Interviewer: The target is a DUF222 domain-containing protein from Pseudonocardiaceae, possibly just one domain of it: MRTAHGPYAEWVSWLDAFARGEDLPSRHLTVVDEQLGPHMVGRLLDRLAAAFRARADRWTDTLRRHLDVGPLGTPTELAAILVAARGRLRPLTALAADPRLPEEVRTALSTALRDLTGQAQDSLEQAVRRRPGADRLIATVRENRLTAVPPPAPPMASPGAPPPPVGRRVIL

The starting nanobody, numbered sequentially along its chain, is: QVQLQESGGGLVQPGGSLRLSCAASGSISSIVIMGWYRQPPGKQREWVATIYASGRIHYADSVKGRFAISRDNAKNTVYLQMNDLKPEDTAVYYCNARQLYSQSWGQGTQVTVSS

In silico complex, binder last:
């Protein structure tokens, strides 16, 4: 029986999940280098570009939905939406900086990410200018720029951190 | 958004040499890979050689030791030096450039190896 495992297949499987919005572990993925051969690297680049675009489209759609739910009534509510949106960039940022990818690929992904967030920032500033209280909303948007570095991920249970309360987590 | 122009093809005797050129223009700073492909008469296009922006180079087994790919960054040009040419090297040779989101092809240049 022939097994279809290999560095290319592992990357493609991970990229398919990434494109769907899943955040699977990636530590098993290999460095993209001459072991894949130039033909397979080219095919992997096609899959990578498609997956990155699909994930970026999901980010944009999620942001749009959050901004469309009724009025952006207060600067505090808008700020929370923008902070969450920046946090949802972490998977895209991580892939764009992944040292397993060729430098030219990382540069191209970083440029695409900058274009994505820049276009989103510009569209958002334009949209809030049409609203009552625009000055405060614009100030909020500029204080929480989508183009800024995403906030750190929340800590998970780690050495030195207090464990979550076990009995309380099970109460209902 | 990248334009490629090949040159240097022609008719050559077996054992002869040719040097192909591929001049790139447009959005060239984002190119990840450049390379050469060939399409023999009646066959599918096949990969020949690749050069990464980093300078890393790869060859198809059928041309290793006979062909050499190189790049002149000042001219934004990639070359394919073809030595010890054989009748089976007869093909239209295409230059290709890959950016992350797109790729570009040249128009092709004919190489004919014939007595």
């Amino acid at each position: 029986m022939r097994t279809a495992h290999g560095p290319y297949a592992e990357w493609v499987s991970w990229l398919d999940a990434f494109a769907r919005g899943e955040d699977l572990p990636s530590r098993h993925l290999t460095v993209v280098d001459e072991q894949l051969g130039p033909h397979m690297v080219g095919r992997l680049l096609d899959r990578l570009a498609a997956a990155f675009r699909a994930r970026a489209d999901r980010w944009t759609d999620t942001l749009r939905r959050h901004l469309d739910v009724g009025p952006l009534g207060t600067p505090t509510e808008l700020a929370a939406i923008l902070v969450a949106a920046r946090g949802r960039l972490r998977p895209l940022t991580a892939l764009a900086a992944d040292p397993r990818l060729p430098e030219e690929v990382r540069t191209a992904l970083s440029t695409a990410l900058r274009d994505l967030t820049g276009q989103a920032q510009d569209s958002l500033e334009q949209a809030v200018r049409r609203r009552p209280g625009a000055d405060r909303l614009i100030a909020t948007v500029r204080e929480n720029r989508l183009t800024a570095v995403p906030p750190p991920a929340p800590p998970m249970a780690s050495p030195g951190a207090p464990p979550p309360p076990v009995g309380r987590r099970v109460i209902l | 958004q990248v334009q490629l122009q090949e040159s240097g093809g022609g008719l050559v005797q077996p054992g002869g040499s040719l040097r192909l050129s591929c001049a790139a223009s447009g959005s060239i700073s984002s190119i990840v890979i450049m390379g050469w492909y060939r399409q023999p008469p009646g066959k599918q296009r096949e990969w020949v050689a690749t050069i990464y922006a980093s300078g890393r180079i790869h060859y198809a087994d059928s041309v290793k030791g006979r062909f050499a790919i190189s790049r002149d960054n000042a001219k934004n040009t990639v070359y394919l030096q073809m030595n010890d040419l054989k009748p089976e090297d007869t093909a239209v040779y295409y230059c290709n450039a890959r950016q992350l989101y797109s790729q570009s092809w040249g128009q092709g240049t004919q190489v004919t190896v014939s007595s």

Designer: Every structure and binding outcome here is predicted by computation, not measured.

Interviewer: True or false: V32→W in CDR1 with S54→N in CDR2 would boost the nanobody's affinity.

Designer: False; predicted affinity falls sharply. In the starting design, our reference, V32 rests against the target's E104 and V105, and S54 hydrogen-bonds to E104 through backbone. The mutant has no reliable bound structure. Tryptophan may be too bulky there, but either swap could be responsible.

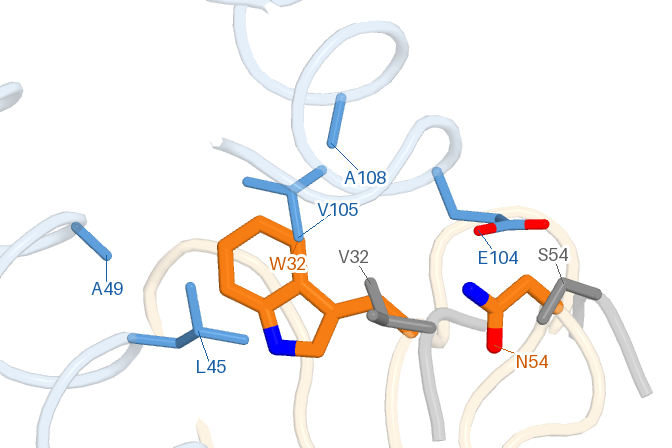
V32→W and S54→N near target E104 and V105, with old side chains gray, new ones orange and target residues blue. These views use one predicted model apiece and draw its polar contacts as dashes; the description keeps to bonds found in a majority of the models.

Interviewer: Quick check on H58→N in CDR2: gain, loss, or wash?

Designer: A predicted wash, so the reference stands. Histidine touches the target's E34 and P38, while the smaller asparagine keeps only P38. The binder's R56 picks up E34, which may compensate.

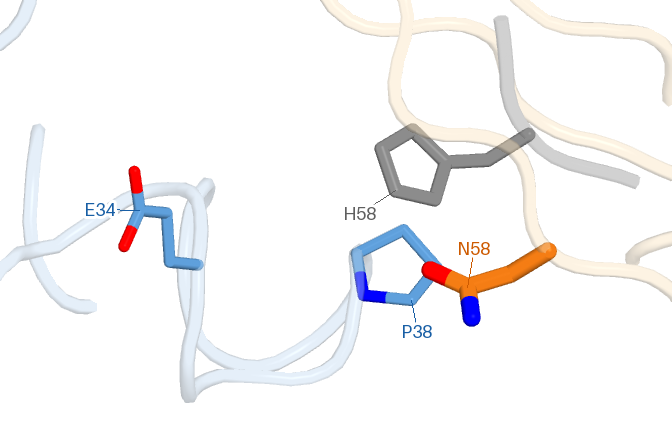
H58→N beside target E34 and P38.

Interviewer: Tell me whether S54→N with Y101→F in CDR3 affects binding.

Designer: It seems to: predicted binding improves, and this becomes the reference. Position 54 trades its hydrogen bond to target E104 for one to D33. Y101 touches target A49 and A112; phenylalanine adds F52, R53 and A108, plus a backbone hydrogen bond with R53. Shedding the hydroxyl plausibly suits this largely nonpolar patch, though the swaps can't be credited separately.

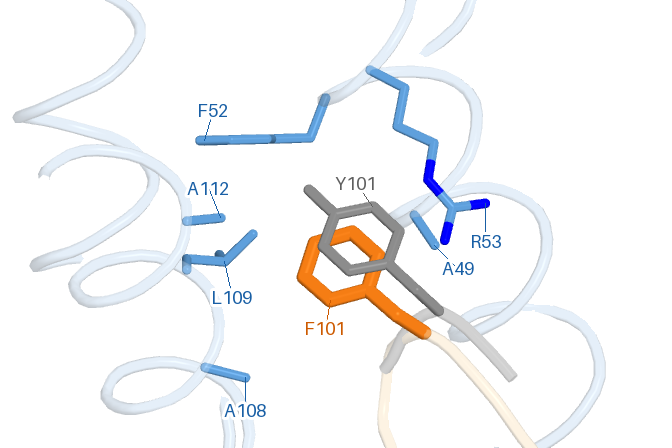
Y101→F among target A49, F52, R53, A108 and A112.

Interviewer: Following L100→F in CDR3, how does the binder compare with the reference?

Designer: It is predicted to bind far worse. Leucine nestles among the target's helical residues L45, L48, A49, V105, A108 and L109, and phenylalanine touches the same set. The binder's R56 loses a hydrogen bond to target D33's backbone, but contacts hardly explain so large a drop. Perhaps the flat ring fits poorly.

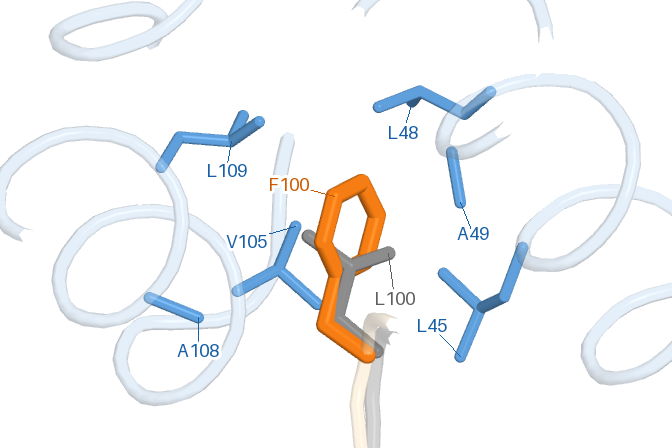
L100→F among target L45, L48, A49, V105, A108 and L109.

Interviewer: True or false: N54→Q with F101→M would raise affinity.

Designer: False; computed affinity drops steeply, and no convincing complex forms. In the reference, N54 hydrogen-bonds to target D33 and F101 covers the patch around A49 and A112. Glutamine lengthens the first side chain and methionine replaces the rigid ring with a flexible chain, so either might spoil the fit.

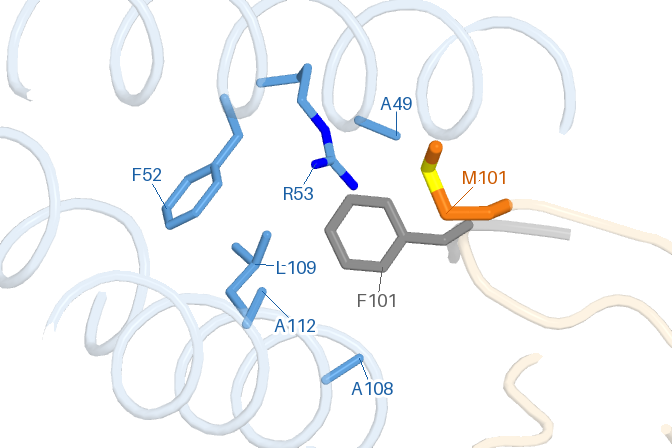
F101→M near target A49, F52, R53 and A112.

Interviewer: V32→M with A53→M in CDR2: gain, loss, or wash?

Designer: A large predicted loss. The binder's V32 lies against target L45 and V105, and its A53 against E104. With methionine at both, the binder can't be placed with confidence. I suspect too little room for a long side chain at one or both sites.

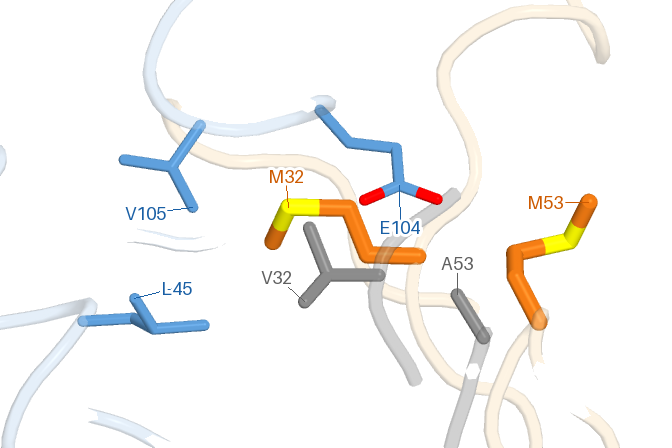
V32→M and A53→M near target L45, E104 and V105.

Interviewer: Does I33→F in CDR1 affect binding?

Designer: It seems to: predicted binding improves greatly, making this the reference. Isoleucine touches target V41, while the ring only grazes V41, G42 and L45. Elsewhere the binder's V32 reaches target P102, its Y52 reaches D33, and R98 gains a hydrogen bond to G42's backbone, though F101 loses its bond to R53. Such light ring contacts don't explain the gain alone; phenylalanine may help seat the neighboring loops.

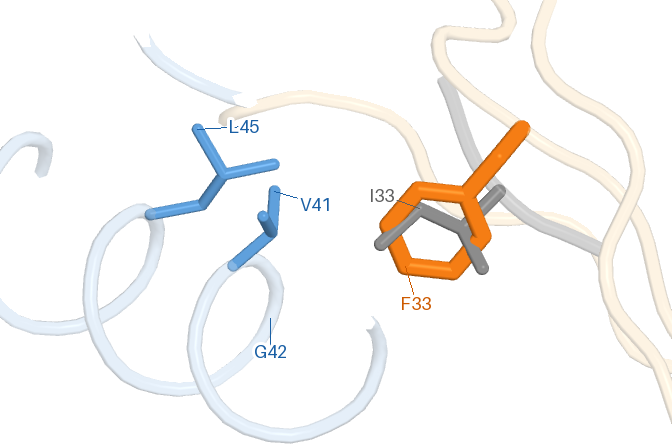
I33→F beside target V41, G42 and L45.

Interviewer: After L100→I, how does the binder compare with the reference?

Designer: It binds far worse in the prediction. Isoleucine keeps leucine's partners except target L109, and the binder's F101 shifts from A108 to L109. The two side chains are equal in size and similarly nonpolar, but isoleucine branches closer to the backbone. That suggests this pocket is sensitive to shape.

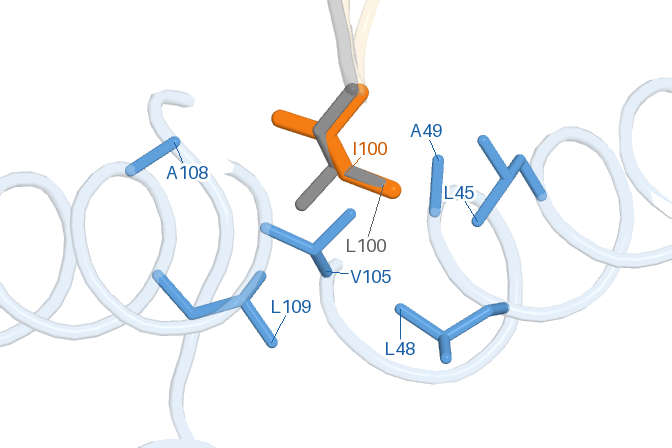
L100→I among target L45, L48, V105 and L109.

Interviewer: True or false: S29→R with F33→L, both in CDR1, would strengthen binding.

Designer: False; predicted affinity goes down. Arginine, like serine, only brushes target E104, with no salt bridge despite the opposite charges. Leucine keeps a faint contact with target V41 and loses G42 and L45. Lost ring coverage is a plausible cause, but this mutant doesn't isolate it.

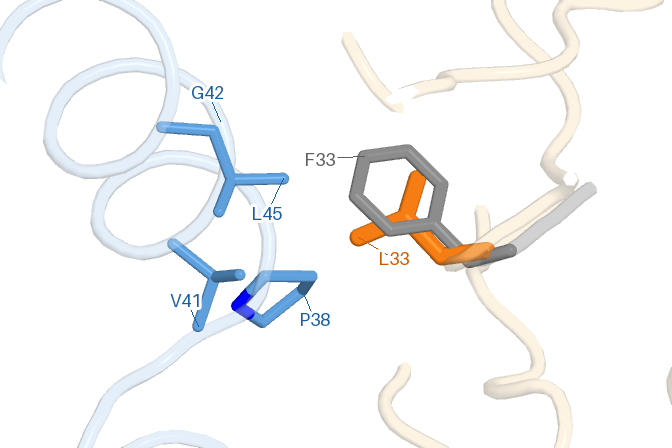
F33→L near target V41, G42 and L45.

Interviewer: Quick check on Y52→F in the binder's CDR2: gain, loss, or wash?

Designer: A predicted gain, and we carry it forward. Tyrosine touches target D33 and V41, whereas phenylalanine lies against P38 and V41. The binder's F33 also settles more firmly against V41, although its V32 loses P102 and V105. Without the hydroxyl, the ring seems better matched to the nonpolar proline and valine.

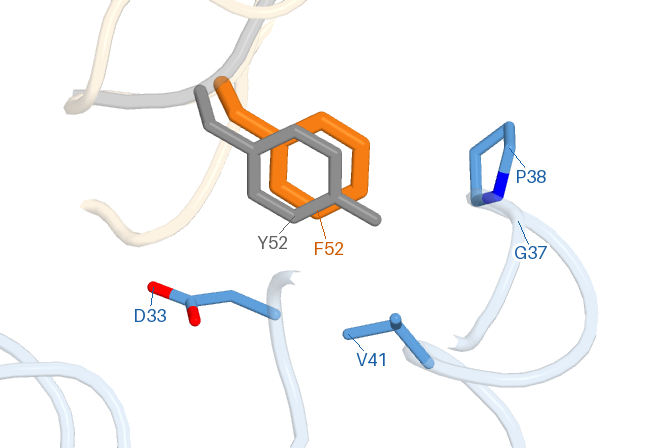
Y52→F near target D33, P38 and V41.

Interviewer: Tell me whether F52→R with N54→R changes binding.

Designer: It seems to: modelled binding weakens badly. R52 forms a salt bridge with target D33, and R54 forms one with E103, where N54 has no lasting contact in the reference. But the ring's contacts with P38 and V41 disappear. Exposed salt bridges compete with water and may not repay lost nonpolar packing, though either arginine could be at fault.

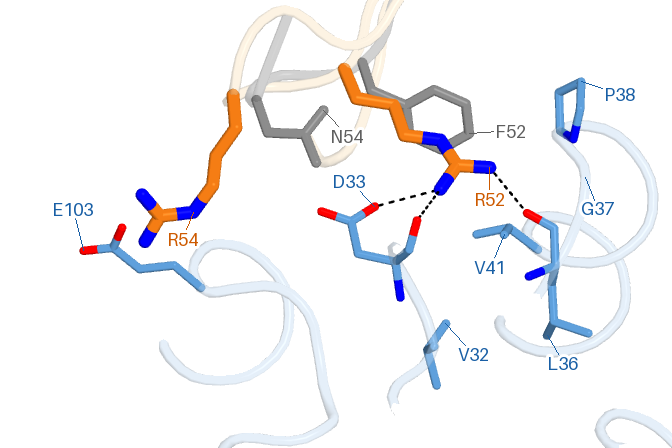
F52→R and N54→R near target D33, P38, V41 and E103.

Interviewer: With T50→W in the binder, how does it compare with the reference?

Designer: It is expected to bind worse. Threonine touches target P38, and tryptophan reaches both P38 and H39. However, the binder's F33 loses its hold on V41. The big ring may gain its extra contact by unsettling a more useful one.

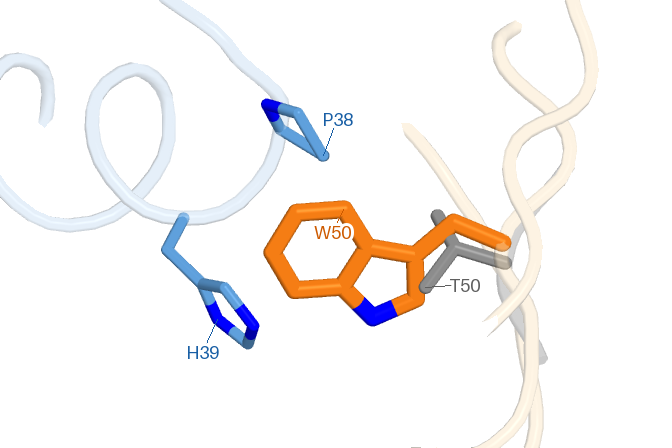
T50→W beside target P38 and H39.

Interviewer: True or false: R98→E in CDR3 would boost affinity.

Designer: False; predicted affinity declines. Arginine makes a salt bridge with target D46, hydrogen-bonds to G42's backbone and leans on L45. Glutamate holds none of these, and its negative charge probably disfavors approaching D46. The binder's F52 and H58 pick up target E34, apparently without making up the loss.

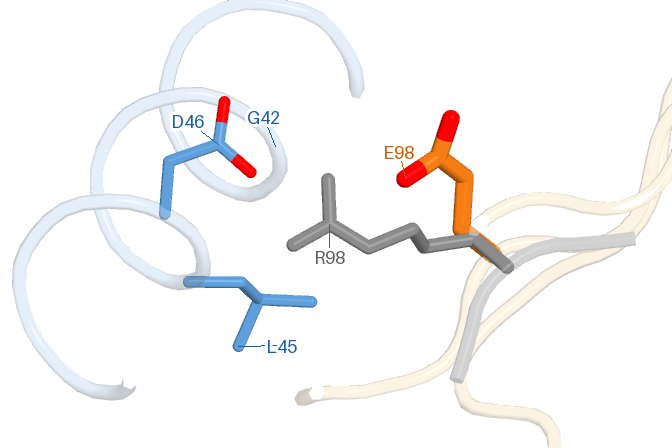
R98→E near target G42, L45 and D46.

Interviewer: F33→I with N54→R: gain, loss, or wash?

Designer: A heavy predicted loss. Isoleucine keeps target V41 but gives up G42, and R54 merely skims the target's V32, D33 and E34, where asparagine has no stable partner. This undoes the earlier favorable swap at the binder's position 33, which likely matters, but the arginine may contribute too.

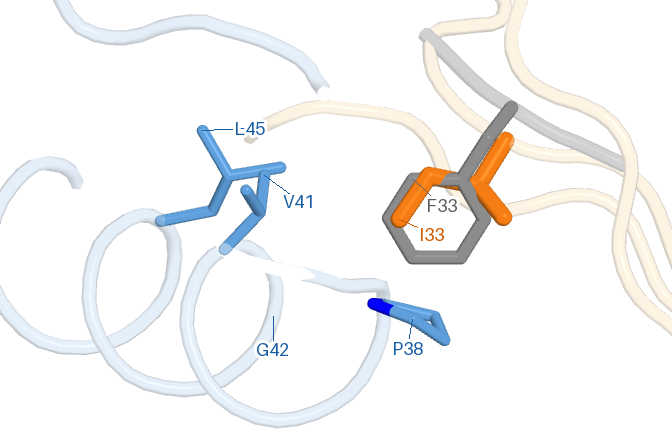
F33→I near target V41 and G42.

Interviewer: Do V32→S and F101→K together affect binding?

Designer: They seem to: predicted binding is much weaker, with no trustworthy bound arrangement. In the reference, the binder's V32 touches target L45, and F101 spans A49, F52, R53, A108 and A112. Both swaps put polar groups against mostly nonpolar surface, and lysine might also repel R53. Their shares can't be separated.

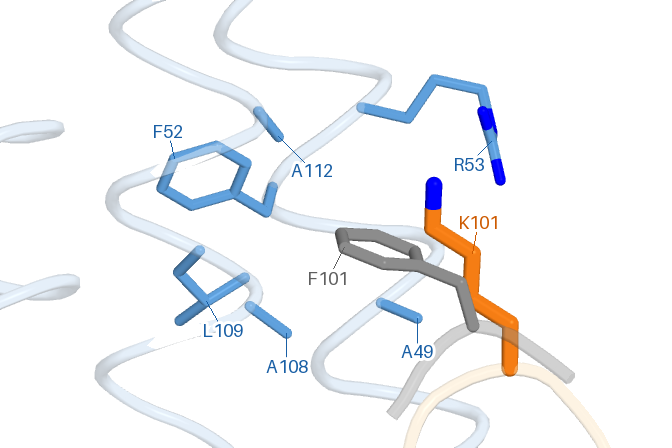
F101→K near target A49, F52, R53, A108 and A112.

Interviewer: Following L100→W, how does the binder compare with the reference?

Designer: It is predicted to bind far worse. Tryptophan keeps target A49, V105, A108 and L109 but loses L45 and L48. The neighboring F101 loses R53, A108 and A112. The ring seems too large to sit where leucine does, and probably displaces its neighbor.

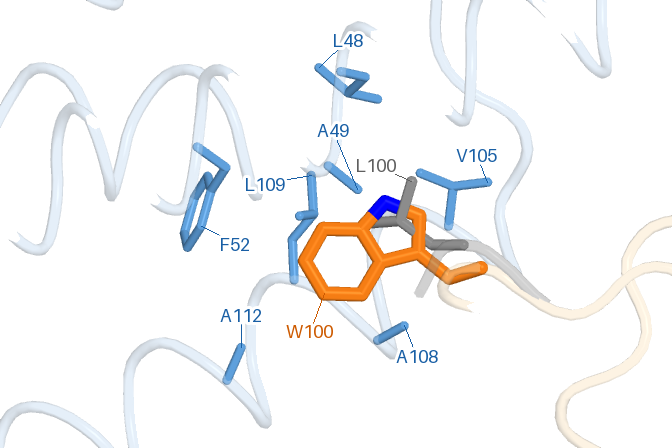
L100→W among target L48, A49, V105, A108 and L109.

Interviewer: Which design comes out best overall?

Designer: The one carrying I33→F, Y52→F, S54→N and Y101→F. It has a confidently modelled interface and is predicted to bind far better than the start: QVQLQESGGGLVQPGGSLRLSCAASGSISSIVFMGWYRQPPGKQREWVATIFANGRIHYADSVKGRFAISRDNAKNTVYLQMNDLKPEDTAVYYCNARQLFSQSWGQGTQVTVSS

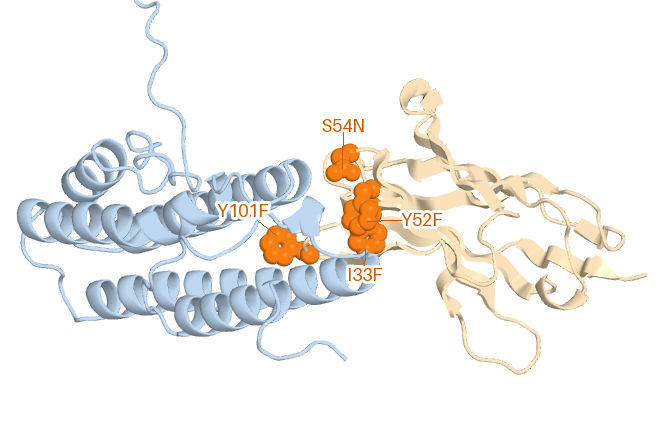
The final complex, with the target pale blue, the binder pale orange and side chains that differ from the start as orange spheres.

Interviewer: So what does this target want from a binder?

Designer: The predictions favor well-fitted nonpolar side chains against its helices. The binder's position 100 wants leucine in the pocket lined by target L45, L48, A49, V105, A108 and L109; isoleucine, phenylalanine and tryptophan all fare far worse. Phenylalanine at 101 covers the adjoining patch, though it is only tested alongside other swaps.

Along the target's P38, V41 and G42, the predictions favor phenylalanine at the binder's positions 33 and 52, each supported by a single swap. The binder's W47, T50 and H58 also surround P38, with asparagine tolerated at 58. Arginine at 98 supplies a useful charge, paired with target D46.

They disfavor tryptophan at 50 and glutamate at 98. Less certainly, since the evidence comes from paired swaps, keep the binder's V32 and A53, and avoid arginine at 52 or 54 and methionine or lysine at 101. Above all, avoid trading a snug nonpolar fit for extra bulk or exposed salt bridges.